Nanobody swaps against a bacterial YceI-like protein

The starting design is a nanobody that rests its three binding loops, CDR1, CDR2 and CDR3, mainly on the strands of its target, a bacterial lipid/polyisoprenoid-binding YceI-like domain-containing protein. Nothing here is measured: every structure and effect on binding is a model's prediction.

Target sequence: MKQFVTTLLILATLILQAQDKYLTKSGSLGFEASVPSFEEVKAKNESVTVILNTENGEIAALLLVKGFRFKNALMEEHFNENYAESELYPKATFRGKIVNFSMDGLEGSKIQKVTIEGKLDFHGKTKQVTHITANISKNEHIISIEGSFIVQASDFNIEIPKIVKNKLSNEVHVAFNFDLVKK

Starting design: QVQLVESGGGLVQAGGSLRLSCAASGRTSRPYVTGWFRQAPGKEREIVGAIKSSDGSTYYADSVRGRVTISRDYAQNTVYLQMNSLKPEDTAVYYCAAVRFWVGPAPTDPDDYGYWGQGTQVTVSS

Numbering runs sequentially along each chain, not by an antibody scheme. In CDR1, binder Tyr32 lies against target Glu146, Ala175 and Asn177. In CDR2, Ser53 and Ser54 hydrogen-bond to target Glu146. In CDR3, Arg100 pairs with target Asp179, while binder Phe101 and Val103 cover the target strand from Ser28 to Glu32. Each step alters the template, the best binder so far, and is compared with it.

1. Problem: Sort leucine in place of Tyr32, with tyrosine in place of Val103, by predicted binding: stronger, weaker or no change.

Solution: Weaker, so the template stays. Tyr32 hydrogen-bonds to the backbone of target Gly147, and binder Val103 lies against target Gly30, Phe31 and Glu32. The variant cannot be placed reliably, and neither swap can be blamed alone.

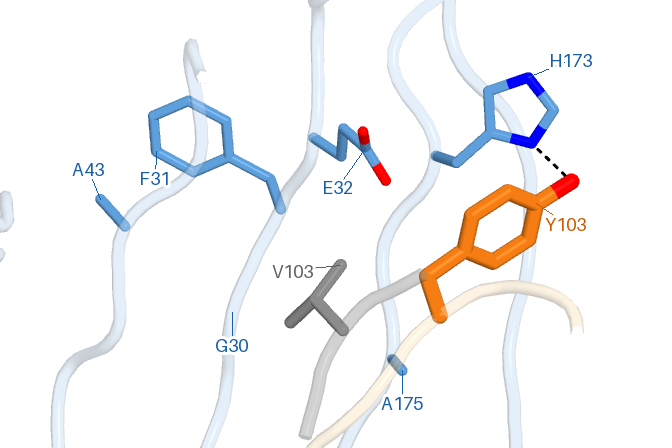
Tyrosine (orange) in place of Val103 (gray), with target residues including Gly30, Phe31 and Glu32 in blue. These views use one predicted model apiece and draw its polar contacts as dashes; some don't hold up in repeat predictions, and the text doesn't count them.

2. Problem: Is the variant with leucine in place of Ser54 predicted to bind more strongly than the template?

Solution: Yes, stronger, and it becomes the template. Serine offers a backbone hydrogen bond to target Glu146, whereas leucine nestles against Glu146 and Gly147. The larger nonpolar side chain probably helps by burying more surface. CDR1 also gains backbone hydrogen bonds to target Asn139 and Ser144.

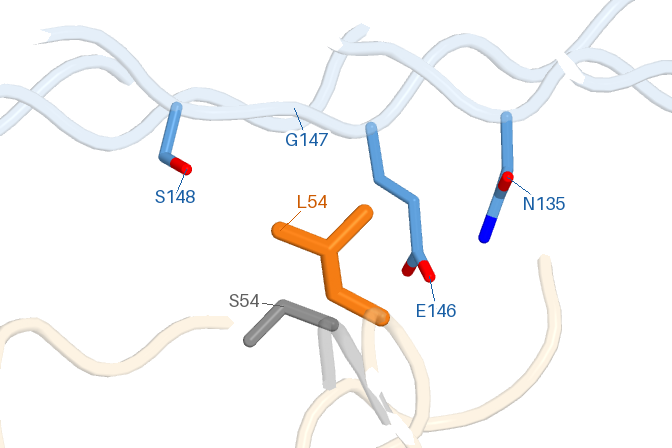
Leucine in place of Ser54, with target Asn135, Glu146 and Gly147.

3. Problem: What does tyrosine in place of Arg30 do to the predicted strength of the complex?

Solution: Weakens it. Arg30 in CDR1 leans on target Ile111. A rigid ring may fit there less well than a flexible chain, but the variant's position is too uncertain to tell.

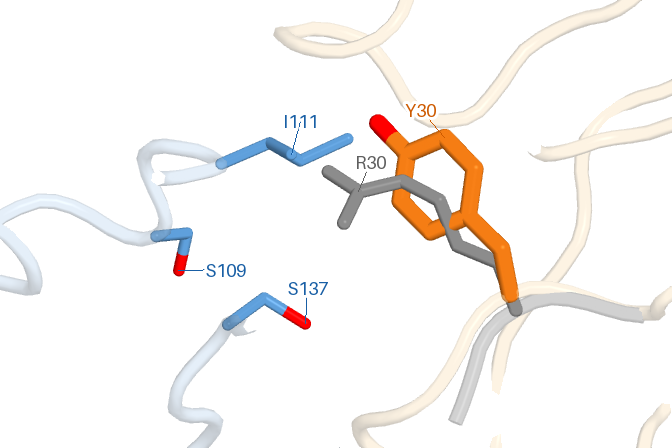
Tyrosine in place of Arg30, overlaid on the template's pose, with target Ser109, Ile111 and Ser137.

4. Problem: Sort methionine in place of Arg27 by predicted binding: stronger, weaker or no change.

Solution: Much weaker. In this template, Arg27 of CDR1 only grazes target Asn139 and Ile142, and the variant has no dependable placement. The swap removes a positive charge, but those faint contacts do not explain so large a loss.

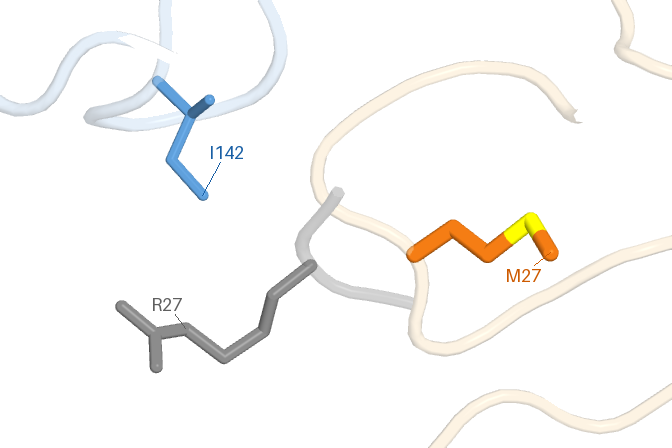
Methionine in place of Arg27, overlaid on the template's pose, with target Ile142.

5. Problem: With alanine in place of Thr28 and lysine in place of Arg100, is binding predicted to be stronger?

Solution: No, about equivalent, and neither swap is kept. Ala28 settles against target Ile142, which threonine only brushes. Binder Lys100 keeps the backbone hydrogen bond to target Asn177 but lacks the salt bridge to Asp179. Either these contacts matter little or the changes offset each other.

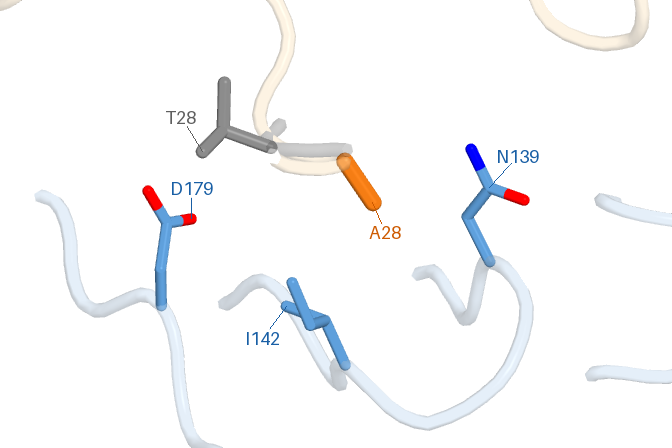
Alanine in place of Thr28, with target Asn139, Ile142 and Asp179.

6. Problem: What does phenylalanine in place of Tyr32 do to the modelled strength of the complex?

Solution: Weakens it greatly, leaving no trustworthy pose. Phenylalanine keeps the ring that covers target Glu146 and Asn177 but has no hydroxyl to offer the Gly147 backbone. A ring in this polar spot may need that bond.

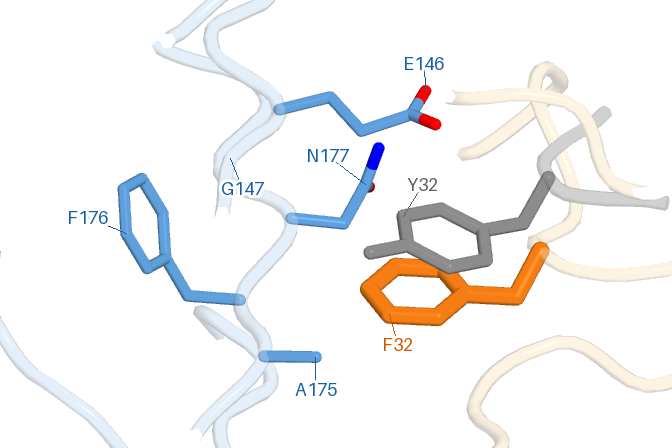
Phenylalanine in place of Tyr32, with target Glu146, Gly147 and Asn177.

7. Problem: Sort valine in place of Phe101 by predicted binding: stronger, weaker or no change.

Solution: Stronger, and Val101 joins Leu54 in the template. This CDR3 residue still touches target Ser28, Leu29, Lys44, Ala175 and Phe176, giving up Gly30 and Asn177. Binder Arg30 gains a backbone hydrogen bond to target Asn177, and binder Leu54 reaches target Asn135. A smaller nonpolar group may let the other loops seat better.

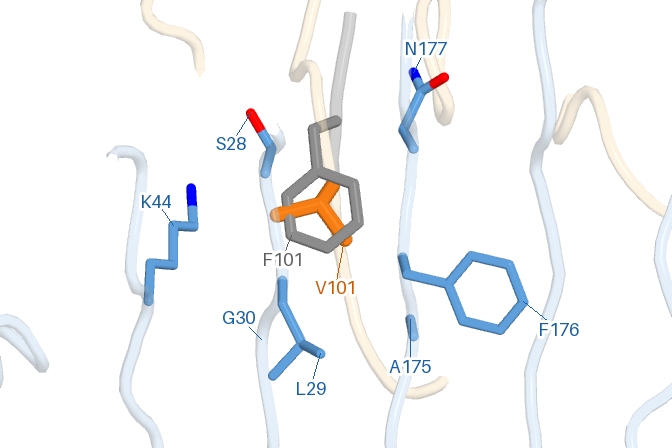
Valine in place of Phe101, with target Ser28, Leu29, Lys44 and Phe176.

8. Problem: With tyrosine in place of Ser53 and lysine in place of Arg100, is binding predicted to be stronger?

Solution: No, weaker. Tyr53 loses serine's hydrogen bond to target Glu146, and neighbouring binder Leu54 loses several contacts. Lys100 still holds target Asn177 and Asp179 but drops a hydrogen bond to Ser28. The bulky ring may unsettle CDR2, though the two swaps are not separated.

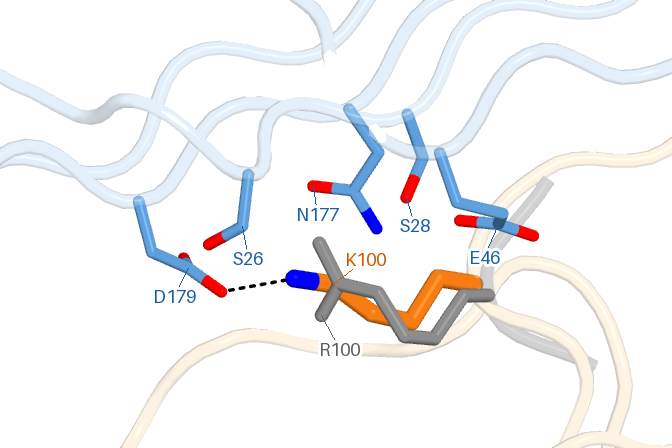
Lysine in place of Arg100, with target Ser28, Asn177 and Asp179.

9. Problem: What does aspartate in place of Gly114 do to the predicted strength of the complex?

Solution: Nothing notable, so glycine stays. This CDR3 position goes from no lasting contact to a salt bridge with target Lys44. The new charge also lies near target Glu46, whose repulsion may cancel the benefit.

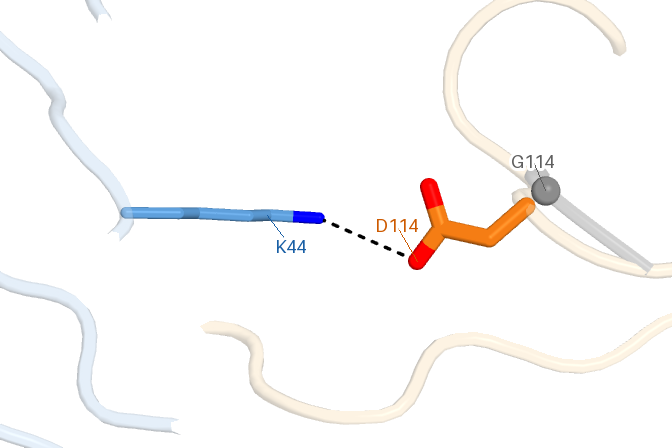
Aspartate in place of Gly114, with target Lys44.

10. Problem: Sort lysine in place of Tyr32 by predicted binding: stronger, weaker or no change.

Solution: Much weaker. Lysine still hydrogen-bonds to the target's Gly147 backbone but loses the ring's packing against Glu146, Ala175 and Asn177. CDR2 also loses hydrogen bonds to target Asn135 and Glu146. The Gly147 bond alone appears insufficient.

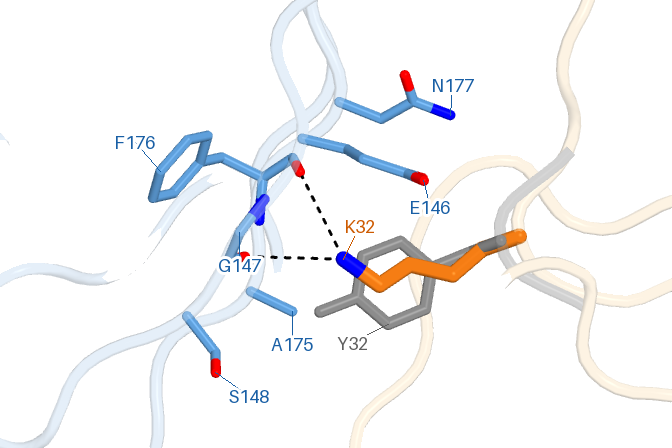
Lysine in place of Tyr32, with target Glu146, Gly147 and Asn177.

11. Problem: Is the variant with alanine in place of Ser53 expected to bind more strongly than the template?

Solution: No, weaker. Without the hydroxyl, the hydrogen bond to target Glu146 disappears, and binder Leu54 also lets go of that glutamate. Serine seems to hold CDR2 in position, a job neither alanine nor tyrosine takes over.

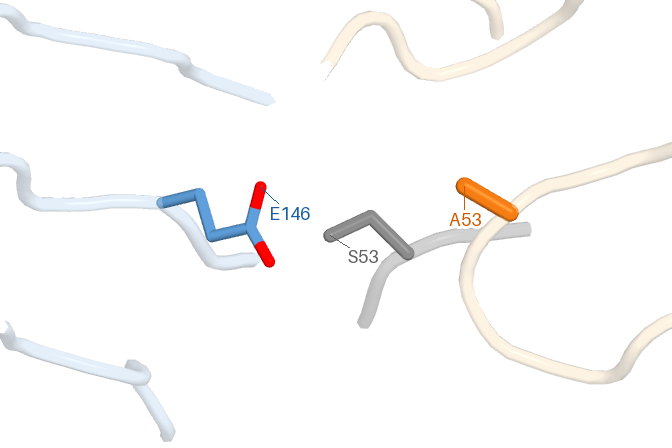
Alanine in place of Ser53, with target Glu146.

12. Problem: What does aspartate in place of Val101 do to the computed strength of the complex?

Solution: Weakens it greatly, and no reliable arrangement emerges. Valine sits among target Ser28, Leu29, Lys44, Ala175 and Phe176. Stripping water from a carboxylate there probably costs more than the nearby lysine repays.

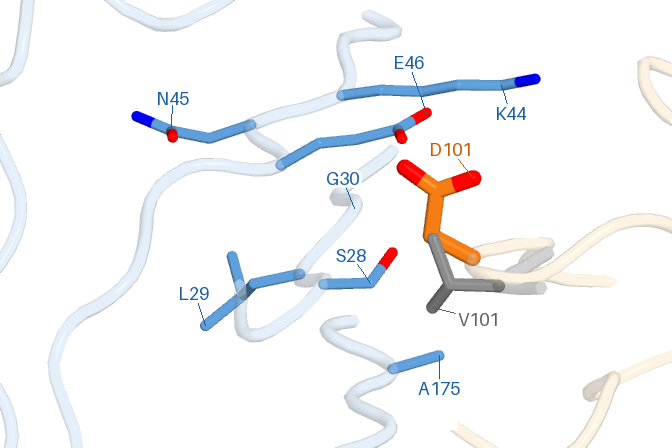
Aspartate in place of Val101, with target Ser28, Leu29, Lys44 and Glu46.

13. Problem: Sort aspartate in place of Leu54 by predicted binding: stronger, weaker or no change.

Solution: Much weaker. Leucine covers target Asn135, Glu146 and Gly147 and makes backbone hydrogen bonds to the first two. Aspartate sustains none of this, plausibly because it offers little nonpolar surface and is repelled by the glutamate.

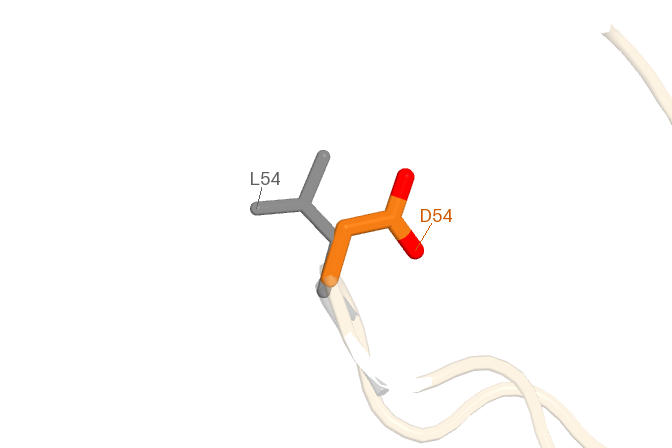
Aspartate in place of Leu54, with the template overlaid on the new pose and no target residue near enough to draw.

14. Problem: With phenylalanine in place of Val99 and aspartate in place of Val103, is binding predicted to be stronger?

Solution: No, much weaker. In CDR3, Val99 only skims target Lys44, while binder Val103 fits against target Phe31, Glu32, His173 and Ala175. An acid beside that glutamate may be unwelcome, but with two swaps and an uncertain pose, the cause remains open.

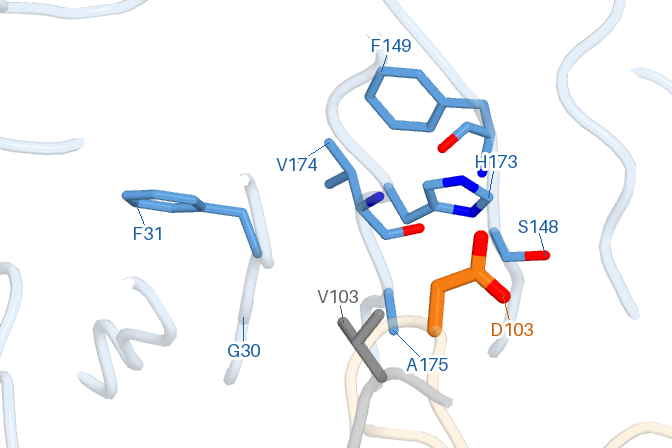
Aspartate in place of Val103, overlaid on the template's pose, with target Phe31, His173 and Ala175.

15. Problem: What does lysine in place of Leu54 do to the predicted strength of the complex?

Solution: Weakens it. Lysine could in principle pair with target Glu146, yet it keeps none of leucine's contacts, and binder Ser53 loses its hydrogen bond too. With both charges faring worse, nonpolar packing seems to be what this site rewards.

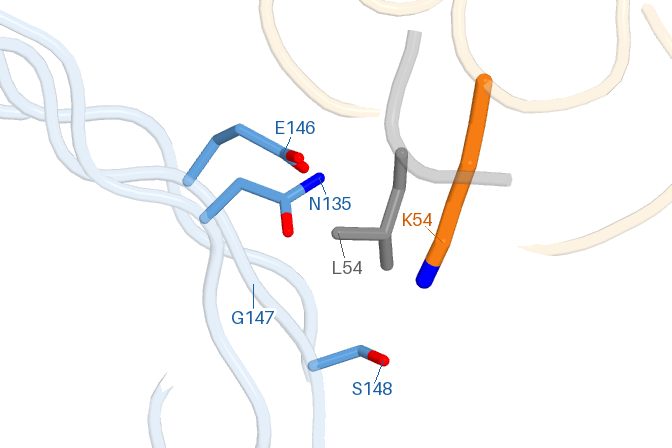
Lysine in place of Leu54, with target Asn135, Glu146 and Gly147.

16. Problem: Sort tyrosine in place of Trp102, with glutamine in place of Val103, by predicted binding: stronger, weaker or no change.

Solution: Much weaker, with no convincing placement. Trp102 lies against target Lys42 and Lys44, and binder Val103 against the patch around target Phe31. Both replacements are more polar and may pack less well, but their separate effects are unknown.

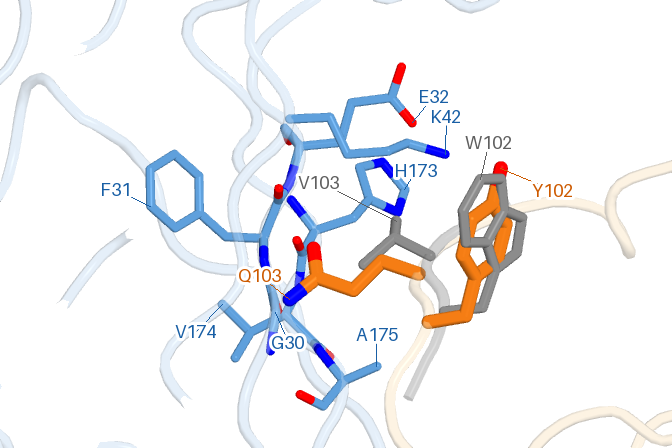
Tyrosine in place of Trp102 and glutamine in place of Val103, overlaid on the template's pose, with target Phe31, Glu32 and Lys42.

17. Problem: With alanine in place of Tyr32 and aspartate in place of Val99, is binding predicted to be stronger?

Solution: Yes, stronger, and both swaps enter the template. Asp99 turns a glancing contact with target Lys44 into packing and a salt bridge, despite nearby target Glu46. Binder Ala32 scarcely reaches target Glu146 and Asn177 and loses the Gly147 bond. Elsewhere, binder Gly104 gains a backbone hydrogen bond to target Glu32, and binder Asp109 a salt bridge to target Lys71. A reseated CDR3 may outweigh the lost ring, but neither swap can be credited alone.

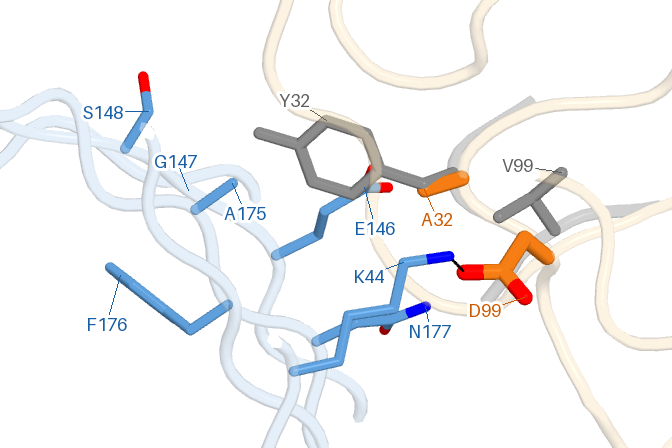
Alanine in place of Tyr32 and aspartate in place of Val99, with target Lys44, Glu146 and Asn177.

18. Problem: What does serine in place of Pro31 do to the modelled strength of the complex?

Solution: Nothing notable, so proline stays. Either residue at this CDR1 position only brushes target Asn177, which probably leaves little to gain or lose.

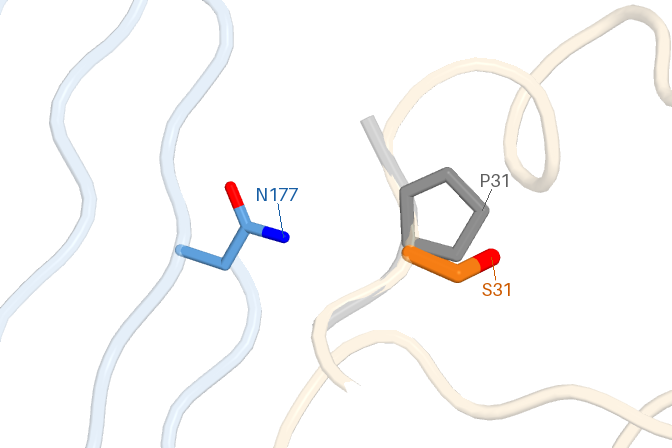
Serine in place of Pro31, with target Asn177.

The best design is the template from step 17, carrying Ala32, Leu54, Asp99 and Val101. It is predicted to bind far better than the starting design, and its interface is modelled with confidence.

Final design: QVQLVESGGGLVQAGGSLRLSCAASGRTSRPAVTGWFRQAPGKEREIVGAIKSLDGSTYYADSVRGRVTISRDYAQNTVYLQMNSLKPEDTAVYYCAADRVWVGPAPTDPDDYGYWGQGTQVTVSS

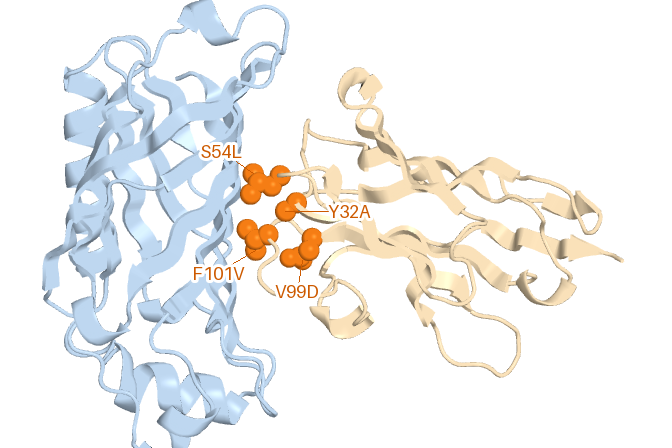
The whole final complex, with the target pale blue, the binder pale orange and side chains that differ from the start as orange spheres.

The predictions favor a binder that holds this target chiefly through CDR2 and CDR3. In CDR2, they favor a small hydrogen-bond donor at 53 for target Glu146 and a nonpolar leucine at 54 over target Asn135, Glu146 and Gly147. In CDR3, they favor compact nonpolar side chains at 101 and 103, along the target strand from Ser28 to Glu32.

Charge pairs surround this packing: binder Arg100 with target Asp179, and binder Asp99, Asp109 and Asp112 with the target's lysines at 42, 44 and 71. An extra salt bridge is no guarantee of a predicted gain, as binder position 114 shows. In CDR1, the arginines at 27 and 30 are best kept. Position 32 may depend on its surroundings, since tyrosine beats phenylalanine and lysine, yet alanine does well alongside Asp99.

The predictions disfavor either charge at binder position 54, an acid at 101 and the loss of serine at 53. Every replacement of Val103 also fares worse, though always in the company of a second swap.